# A helical minibinder against a bacterial NYN domain

The target is a bacterial NYN domain-containing protein, or one domain of it.

Target sequence: MAREFKNHAYIDANNLYKGINSLGWRLDFKRFRRFLQDRHAVKKAYIFIGFIAANAGLYRDLQNWGYTVIFKPTVPGYKGKVKGNCDGELILQVMADFASDSSDPCEKAVIVTGDGDFACLINYLEPRSRLEILLSPVEAQCSILLKKATPKVTYLEQMKGKLELILPKLSEQK

Starting design: MSPLELLASLLTALAFGSDIEIYRSIRRAYREAAKNPKFRKTERFKLLKRVFESFAKDNPEVVKAA

Predicted starting complex, target first:
């Protein structure tokens, strides 16, 4: 029936947010979730994000839009910015989902990041035929380590028309 | 060794390691995390335990060699 959406997406939220923000537009996460399903057969979309209490509404919205939100440990950075940072949760989740006894198995992974710290994961997935695609926000910001690890890269900057959040005009709200 | 240092070791093994080196890195991370009761309660530890057990089950020749 529903043709096997067998893939999972694993999303580095901070890199995605910063990348798209640098382009001057806002990502519509609801449309992005649909894109992942329709283009890449994504059944489950994990988003790995540092927990900030003021953002509770965002986390609720992401869940409602079809993301599984996984909170990373956070360490306060200089200037009050949050630095979550070991990407261990993402990597461990990928490895767990490929286990033969997984209750929610993943056939191939969609990895969403431009951060070269994930090149190790791409180098693990690619020889095992487990990488569906690397989705990177901005080509100029995408690590050369990632570009060398796989030719299977799509840059989200090319997809503004499909993925941009369009907000209603305030004058139309009455 | 902190959970962050243990995960960094896993990243190195994933990038360059054989299946034996990957297994040893997972095993080390699991064993060190299991020593601390606070870490044993975390969702990260449950996930790490799943990964350790499932990797071993799926790669019995690697376990034997390590």
């Amino acid at each position: 029936m529903a043709r096997e959406f067998k893939n999972h997406a694993y999303i580095d939220a901070n890199n995605l947010y910063k990348g798209i923000n640098s382009l001057g537009w806002r990502l519509d996460f609801k449309r992005f979730r649909r894109f992942l399903q329709d283009r890449h057969a994504v059944k489950k979309a994990y988003i790995f994000i540092g927990f900030i209490a003021a953002n509770a509404g965002l986390y609720r919205d992401l869940q409602n839009w079809g993301y599984t939100v996984i909170f990373k440990p956070t360490v306060p950075g200089y200037k009050g910015k949050v630095k979550g940072n070991c990407d261990g949760e993402l990597i461990l989740q990928v490895m767990a989902d490929f286990a033969s006894d997984s209750s929610d198995p993943c056939e191939k992974a969609v990895i969403v990041t431009g951060d070269g710290d994930f090149a190790c994961l791409i180098n693990y997935l690619e020889p095992r035929s487990r990488l569906e695609i690397l989705l990177s926000p901005v080509e100029a910001q995408c690590s050369i380590l990632l570009k060398k690890a796989t030719p299977k890269v799509t840059y989200l900057e090319q997809m503004k028309g499909k993925l941009e959040l369009i907000l209603p005009k305030l004058s139309e709200q009455k | 060794m902190s959970p962050l240092e243990l995960l960094a070791s896993l990243l190195t093994a994933l990038a360059f390691g054989s299946d034996i080196e990957i297994y040893r890195s997972i095993r080390r991370a699991y064993r060190e995390a299991a020593k601390n009761p606070k870490f044993r309660k975390t969702e990260r530890f449950k996930l790490l335990k799943r990964v350790f057990e499932s990797f071993a089950k799926d790669n019995p020749e690697v376990v034997k060699a390590a």

Nothing here is measured in a laboratory: both the structures and the effects of the swaps are computed.

The 66-residue binder meets the target through helices 1, 2 and 4. Its Leu7, Leu11, Leu14, Ala15 and Ile22 cover target Gly88, Ile91, Met95, Cys120 and Tyr124. From helix 4, Leu47, Leu48, Arg50 and Val51 lie along the target helix bearing Leu92 and Ala96. Binder Asp19, Arg44 and Lys57 form salt bridges with target Arg128, Glu89 and Asp101 respectively, and Asp58 hydrogen-bonds to target Ser100.

Each trial swaps binder residues in the working design, the best so far, and is judged against it. All residues numbered above 66 belong to the target.

## Trial 1: Ile26Leu + Ser54Gly

The predicted verdict on Ile26Leu + Ser54Gly is beneficial. Position 26, in helix 2, grazes target Met95 with either side chain. In helix 4, Ser54 brushes Ala99 and Asp101, while glycine brushes only Ala99, and Leu48 eases off Leu92. These contacts neither explain the gain nor single out a swap. Both enter the working design.

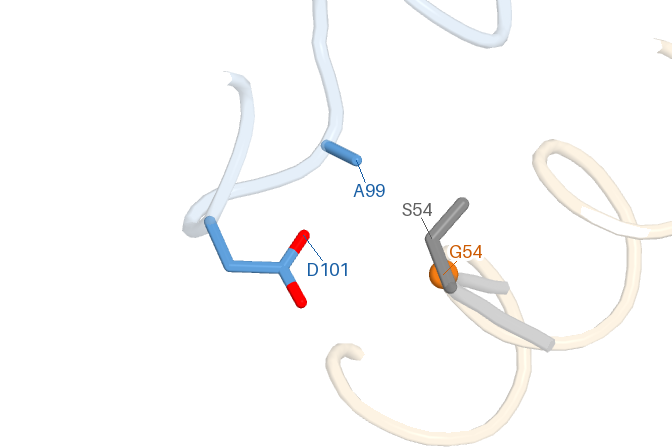
Ser54Gly near Ala99 and Asp101, with the old side chain gray, the new one orange and target residues blue. Throughout, dashed lines are the polar contacts of just the one model drawn; a bond that most other predictions lack is treated as absent in the text.

## Trial 2: Leu14Glu + Arg44Tyr

One would expect Leu14Glu + Arg44Tyr to bind much more weakly. Glutamate gives up the packing of Leu14, in helix 1, against target Met95, Cys120 and Tyr124. Tyrosine trades the Glu89 salt bridge for packing on Glu89 and Leu92, and the binder shifts. A charge facing a nonpolar patch is a plausible cost, though neither swap is isolated.

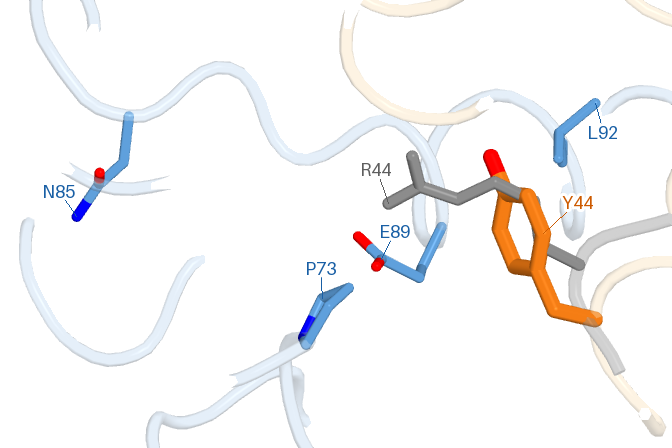
Arg44Tyr with target Pro73, Asn85, Glu89 and Leu92.

## Trial 3: Leu48Tyr + Asp58Lys

For Leu48Tyr + Asp58Lys, the predicted outcome is a large loss of affinity. Tyrosine rests more fully on target Leu92 than leucine does. Lysine abandons aspartate's hydrogen bonds to Ser100, reaching the Phe98 backbone and Ala99 instead. The lost bonds may matter, but so may tyrosine's bulk.

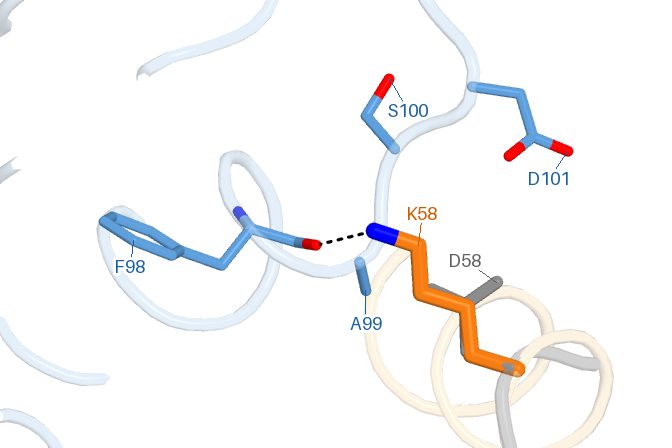
Asp58Lys beside target Phe98, Ala99, Ser100 and Asp101.

## Trial 4: Ala15Gly

Ala15Gly is predicted to improve binding. Alanine, in helix 1, only skims target Cys120, and glycine skims Asn123 as well. Removing the methyl group may allow a closer approach, although such faint contacts prove little. The swap is kept.

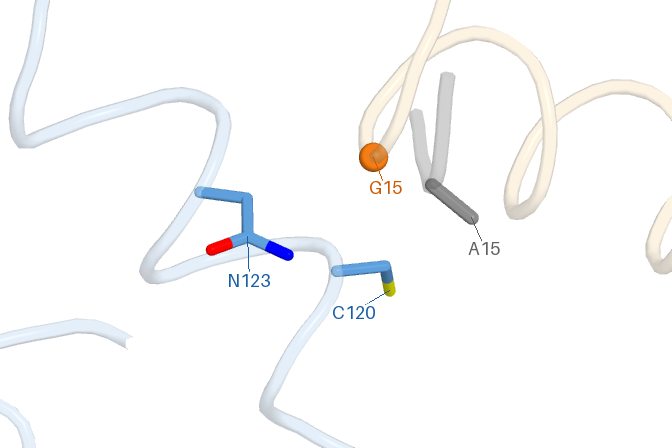
Ala15Gly next to target Cys120 and Asn123.

## Trial 5: Leu10Tyr + Val51Pro

Leu10Tyr + Val51Pro is classed as strongly affinity-reducing in the prediction. Leu10, in helix 1, grazes target Leu92, while Val51 sits against Leu92, Met95 and Ala96. The variant has no reliable placement on the target. Proline lacks the backbone hydrogen a helix needs and could disrupt helix 4, though the tyrosine may contribute.

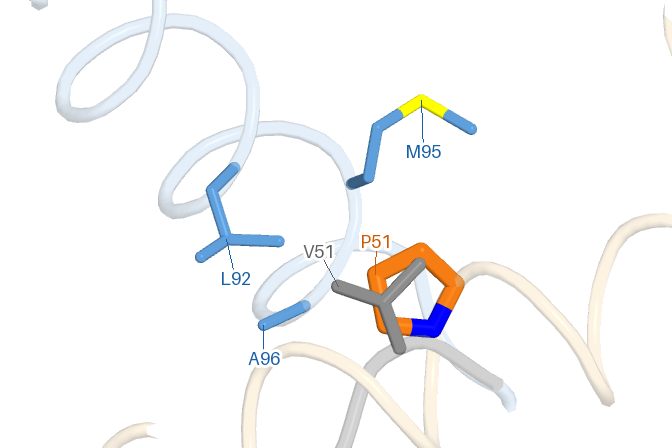
Val51Pro with target Leu92, Met95 and Ala96.

## Trial 6: Arg44Met

Modelling suggests that Arg44Met leaves recognition of the target about the same. Methionine replaces the salt bridge to Glu89 with simple packing, and binder Leu47 also reaches that residue. The charge pair appears dispensable, but the working design retains arginine.

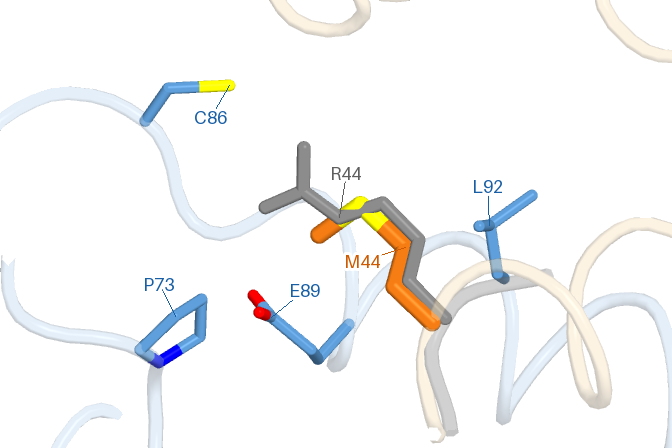
Arg44Met among target Pro73, Cys86, Glu89 and Leu92.

## Trial 7: Leu14His

The computed verdict on Leu14His is inconsequential. Histidine loses leucine's hold on target Met95 and Tyr124, and the binder shifts. Leu11 leaves Ile91 and Cys120, while Leu4 finds Gly88, Glu89 and Leu92. The new packing may offset the old. Leu14 stays.

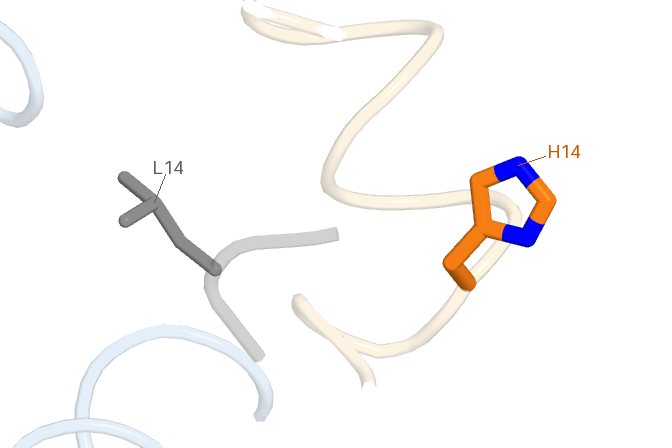
Leu14His, with the old binder laid onto the new pose and no target residue close enough to draw.

## Trial 8: Leu10Glu

One would expect Leu10Glu to bind more weakly. Leucine's light touch on target Leu92 disappears, and the binder settles in a different orientation. So small a contact hardly explains this; leucine may instead support the binder's own helix packing, where a charge would fit poorly.

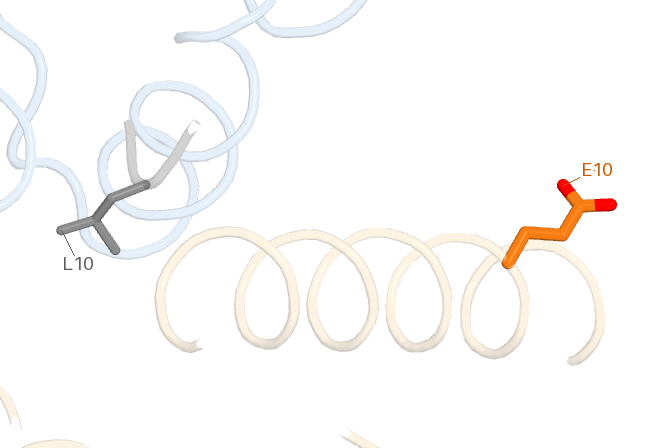
Leu10Glu, with the old binder superimposed on the new pose and no target residue within drawing range.

## Trial 9: Asp19Tyr

For Asp19Tyr, the prediction is a large loss of affinity. Aspartate, in helix 2, pairs with target Arg128, and with tyrosine no dependable pose emerges. A bulky neutral ring cannot supply that salt bridge, which may help hold the binder in register.

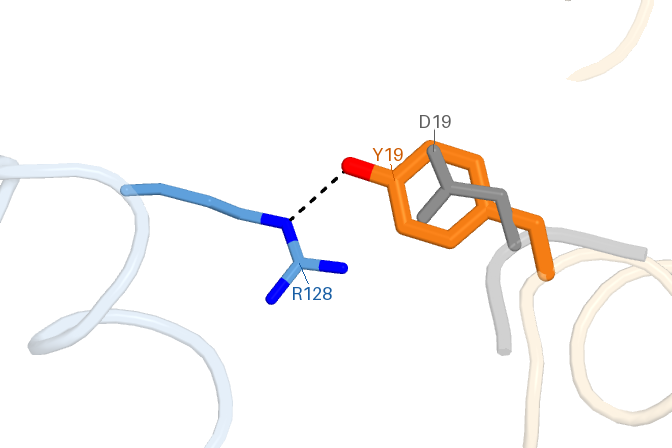
Asp19Tyr opposite target Arg128.

## Trial 10: Leu14Asn + Asp58Pro

Leu14Asn + Asp58Pro is expected to weaken binding greatly. Asparagine loses the packing on target Met95 and Tyr124, proline loses the bonds to Ser100, and the binder docks differently. Since histidine at 14 is tolerated, suspicion leans toward the proline or the combination.

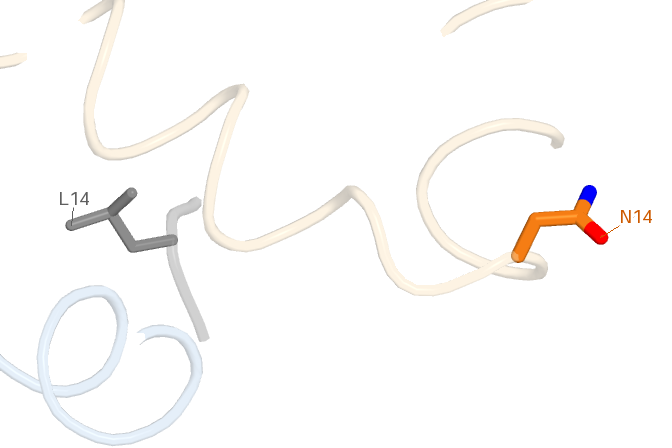
Leu14Asn, with the old binder laid onto the new pose and no target residue near enough to show.

## Trial 11: Pro3Val + Leu4Glu

Pro3Val + Leu4Glu is classed as affinity-enhancing in the prediction. Neither original residue, at the start of helix 1, steadily touches the target. Valine does not either, but glutamate meets Asn85. Elsewhere, binder Leu11 gains Leu121, Phe16 gains Cys120 and Arg44 gains Pro73. The pair may seat the binder better, and both swaps are carried forward.

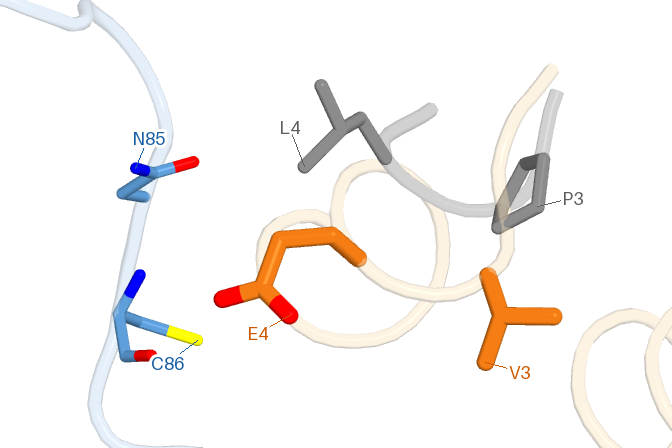
Pro3Val + Leu4Glu near target Asn85 and Cys86.

## Trial 12: Asp58His

Modelling suggests that Asp58His hinders recognition. Histidine hydrogen-bonds to the target's Ala99 backbone and to Asp101, but surrenders Ser100. The new contacts from Leu11 to Leu121 and Arg44 to Pro73 also go. A short carboxylate, able to accept bonds from both serine's hydroxyl and its backbone, seems the better fit.

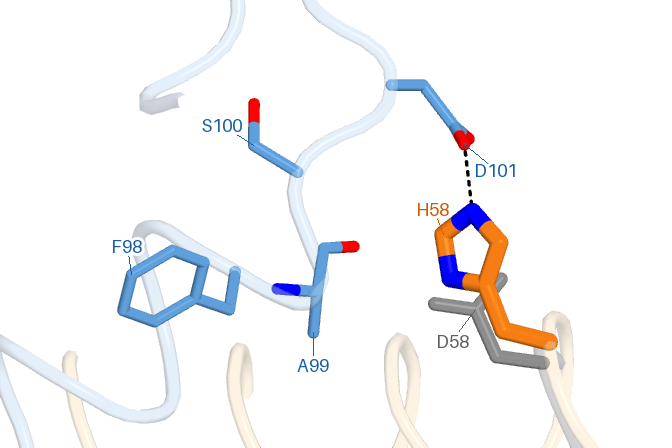
Asp58His along the target stretch from Phe98 to Asp101.

## Trial 13: Leu26Ala

The predicted verdict on Leu26Ala is severely detrimental. Leucine only grazes target Met95, yet the alanine variant finds no convincing placement. The interface contact does not account for this. A large nonpolar side chain here, whether leucine or the original isoleucine, probably braces the binder's core.

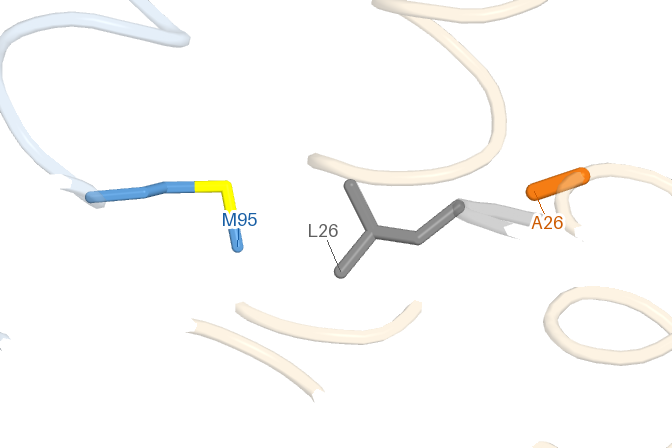
Leu26Ala near target Met95, with the variant laid onto the earlier design's pose.

## Trial 14: Leu7Asp + Arg50Met

One would expect Leu7Asp + Arg50Met to bind far more weakly. Leu7 rests on target Leu92, whereas aspartate merely brushes Gly88. Arg50 lightly touches Gln93, Ala96 and Asp97, and methionine keeps only Ala96. Replacing nonpolar packing with a charge looks the likelier cause, but the effects cannot be separated.

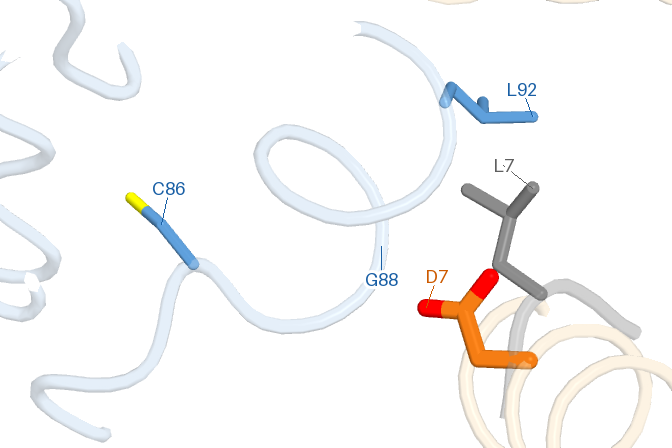
Leu7Asp with target Cys86, Gly88 and Leu92.

## Trial 15: Ala8Phe + Ile22Leu

For Ala8Phe + Ile22Leu, the predicted outcome is a steep loss of affinity. Phenylalanine reaches target Gly84 from a helix 1 position that had no steady partner, and leucine adds Met95 to isoleucine's contact with Tyr124. Binder Leu14 gains Cys120 and Leu121 as Phe16 and Leu11 respectively lose them. The contacts leave the decline unexplained, and show that added packing need not help.

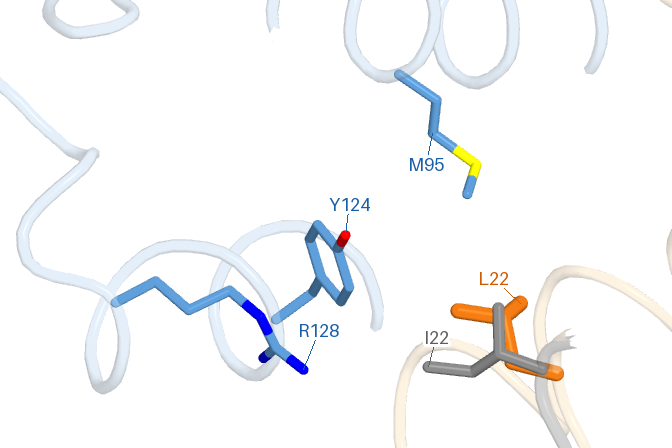
Ile22Leu beside target Met95, Tyr124 and Arg128.

## Trial 16: Leu47Val

Leu47Val is predicted to have no appreciable effect on binding. The shorter side chain keeps target Leu92 but loses Gln93, while Leu26 settles onto Met95 and Arg44 leaves Pro73. Nonpolar cover for Leu92 may be all this position needs. The working design keeps leucine.

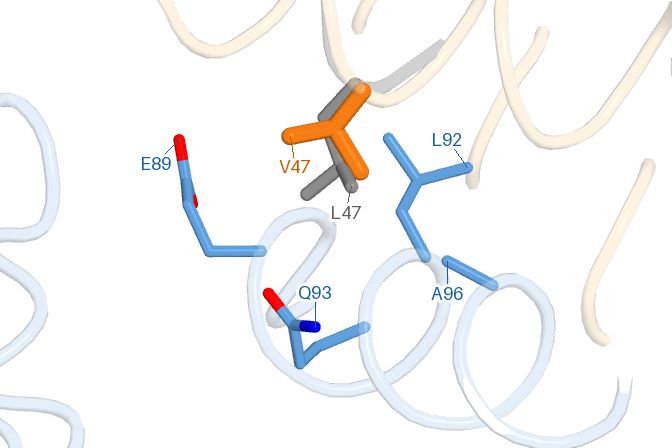
Leu47Val against target Glu89, Leu92, Gln93 and Ala96.

## Trial 17: Arg44Gln

Arg44Gln is classed as affinity-enhancing in the prediction. Glutamine forgoes the salt bridge but lies against target Pro73, Tyr78 and Glu89. Binder Val3 and Glu4 also reach Tyr78, and Glu4 hydrogen-bonds to the Lys79 backbone, although Leu11 loses Leu121. Methionine brings no gain here, so removing the charge seems insufficient; a compact polar amide may let this target loop draw closer. The swap is adopted.

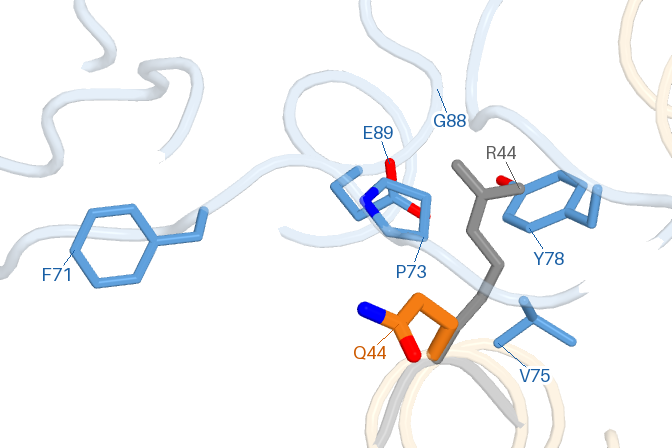
Arg44Gln with target Pro73, Val75, Tyr78 and Glu89.

## Trial 18: Leu11Tyr + Val51His

Modelling suggests that Leu11Tyr + Val51His badly hinders recognition. Leu11 nestles against target Val82, Ile91 and Cys120, and Val51 against Leu92, Met95 and Ala96. With both replaced, no trustworthy pose remains. Larger, more polar rings probably crowd these nonpolar sites, though either could be responsible.

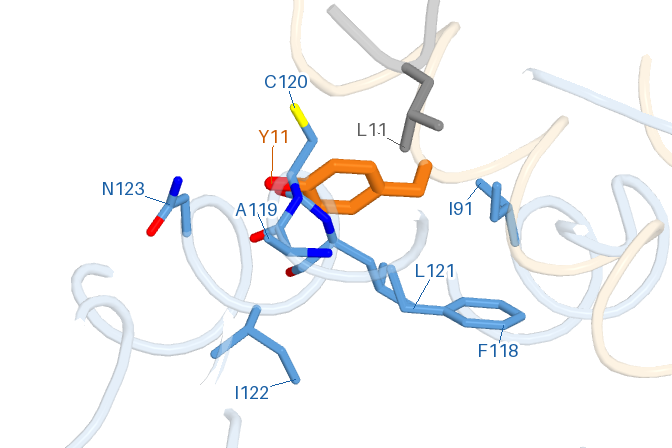
Leu11Tyr near target Ile91, Cys120 and Leu121, with the variant laid onto the earlier design's pose.

## Trial 19: Asn36Thr

The computed verdict on Asn36Thr is detrimental. Asparagine, in a binder loop, lightly touches target Pro76, and threonine makes no lasting contact. Glu4 also loses its hydrogen bonds to the backbone of Lys79 and Gly80. The cost may therefore be indirect, through a looser hold on that target loop.

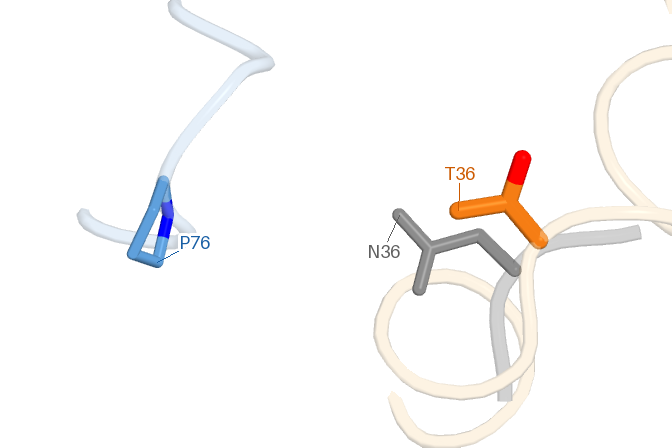
Asn36Thr near target Pro76.

## The final design

The best design is that of trial 17, carrying Pro3Val + Leu4Glu + Ala15Gly + Ile26Leu + Arg44Gln + Ser54Gly. It is predicted to bind far better than the start, with a confidently modelled interface.

Final sequence: MSVEELLASLLTALGFGSDIEIYRSLRRAYREAAKNPKFRKTEQFKLLKRVFEGFAKDNPEVVKAA

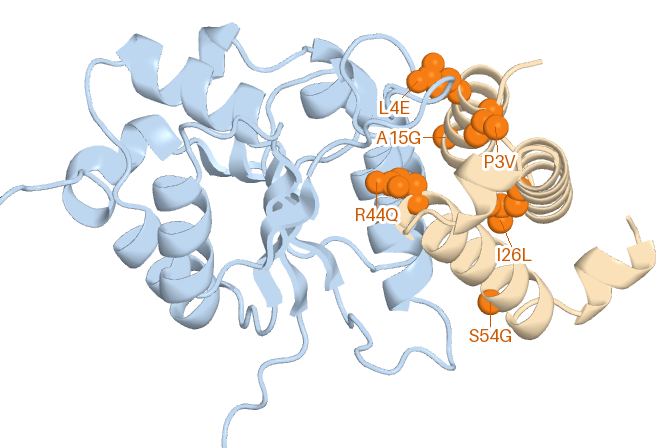
The final complex, with the target pale blue, the binder pale orange and the side chains that differ from the start as orange spheres.

## What the target wants

The predictions favor aliphatic side chains over the target's Ile91, Leu92, Met95, Cys120 and Tyr124, supplied by binder Leu11, Leu14, Ile22, Leu47, Leu48 and Val51. Positions 14 and 47 have some latitude, tolerating histidine and valine respectively. Glycine is favored at 15, and large nonpolar residues at 10 and 26, probably for internal support.

At the edges, they favor aspartate at 19 for target Arg128 and at 58 for Ser100. Binder Lys57 pairs with Asp101 but is untested. The target loop around Tyr78 offers a further hold: Gln44, Val3, Leu7 and Phe39 gather on the tyrosine, Glu4 bonds to the nearby backbone, and Asn36 appears to support the arrangement. A salt bridge to Glu89 is not needed.

The predictions argue against a charge at 10, a small residue at 26, tyrosine at 19, histidine at 58 and threonine at 36. On the weaker evidence of paired swaps, they also discourage charges at 7 and 14, bulky rings at 11 and 51, and proline in helix 4.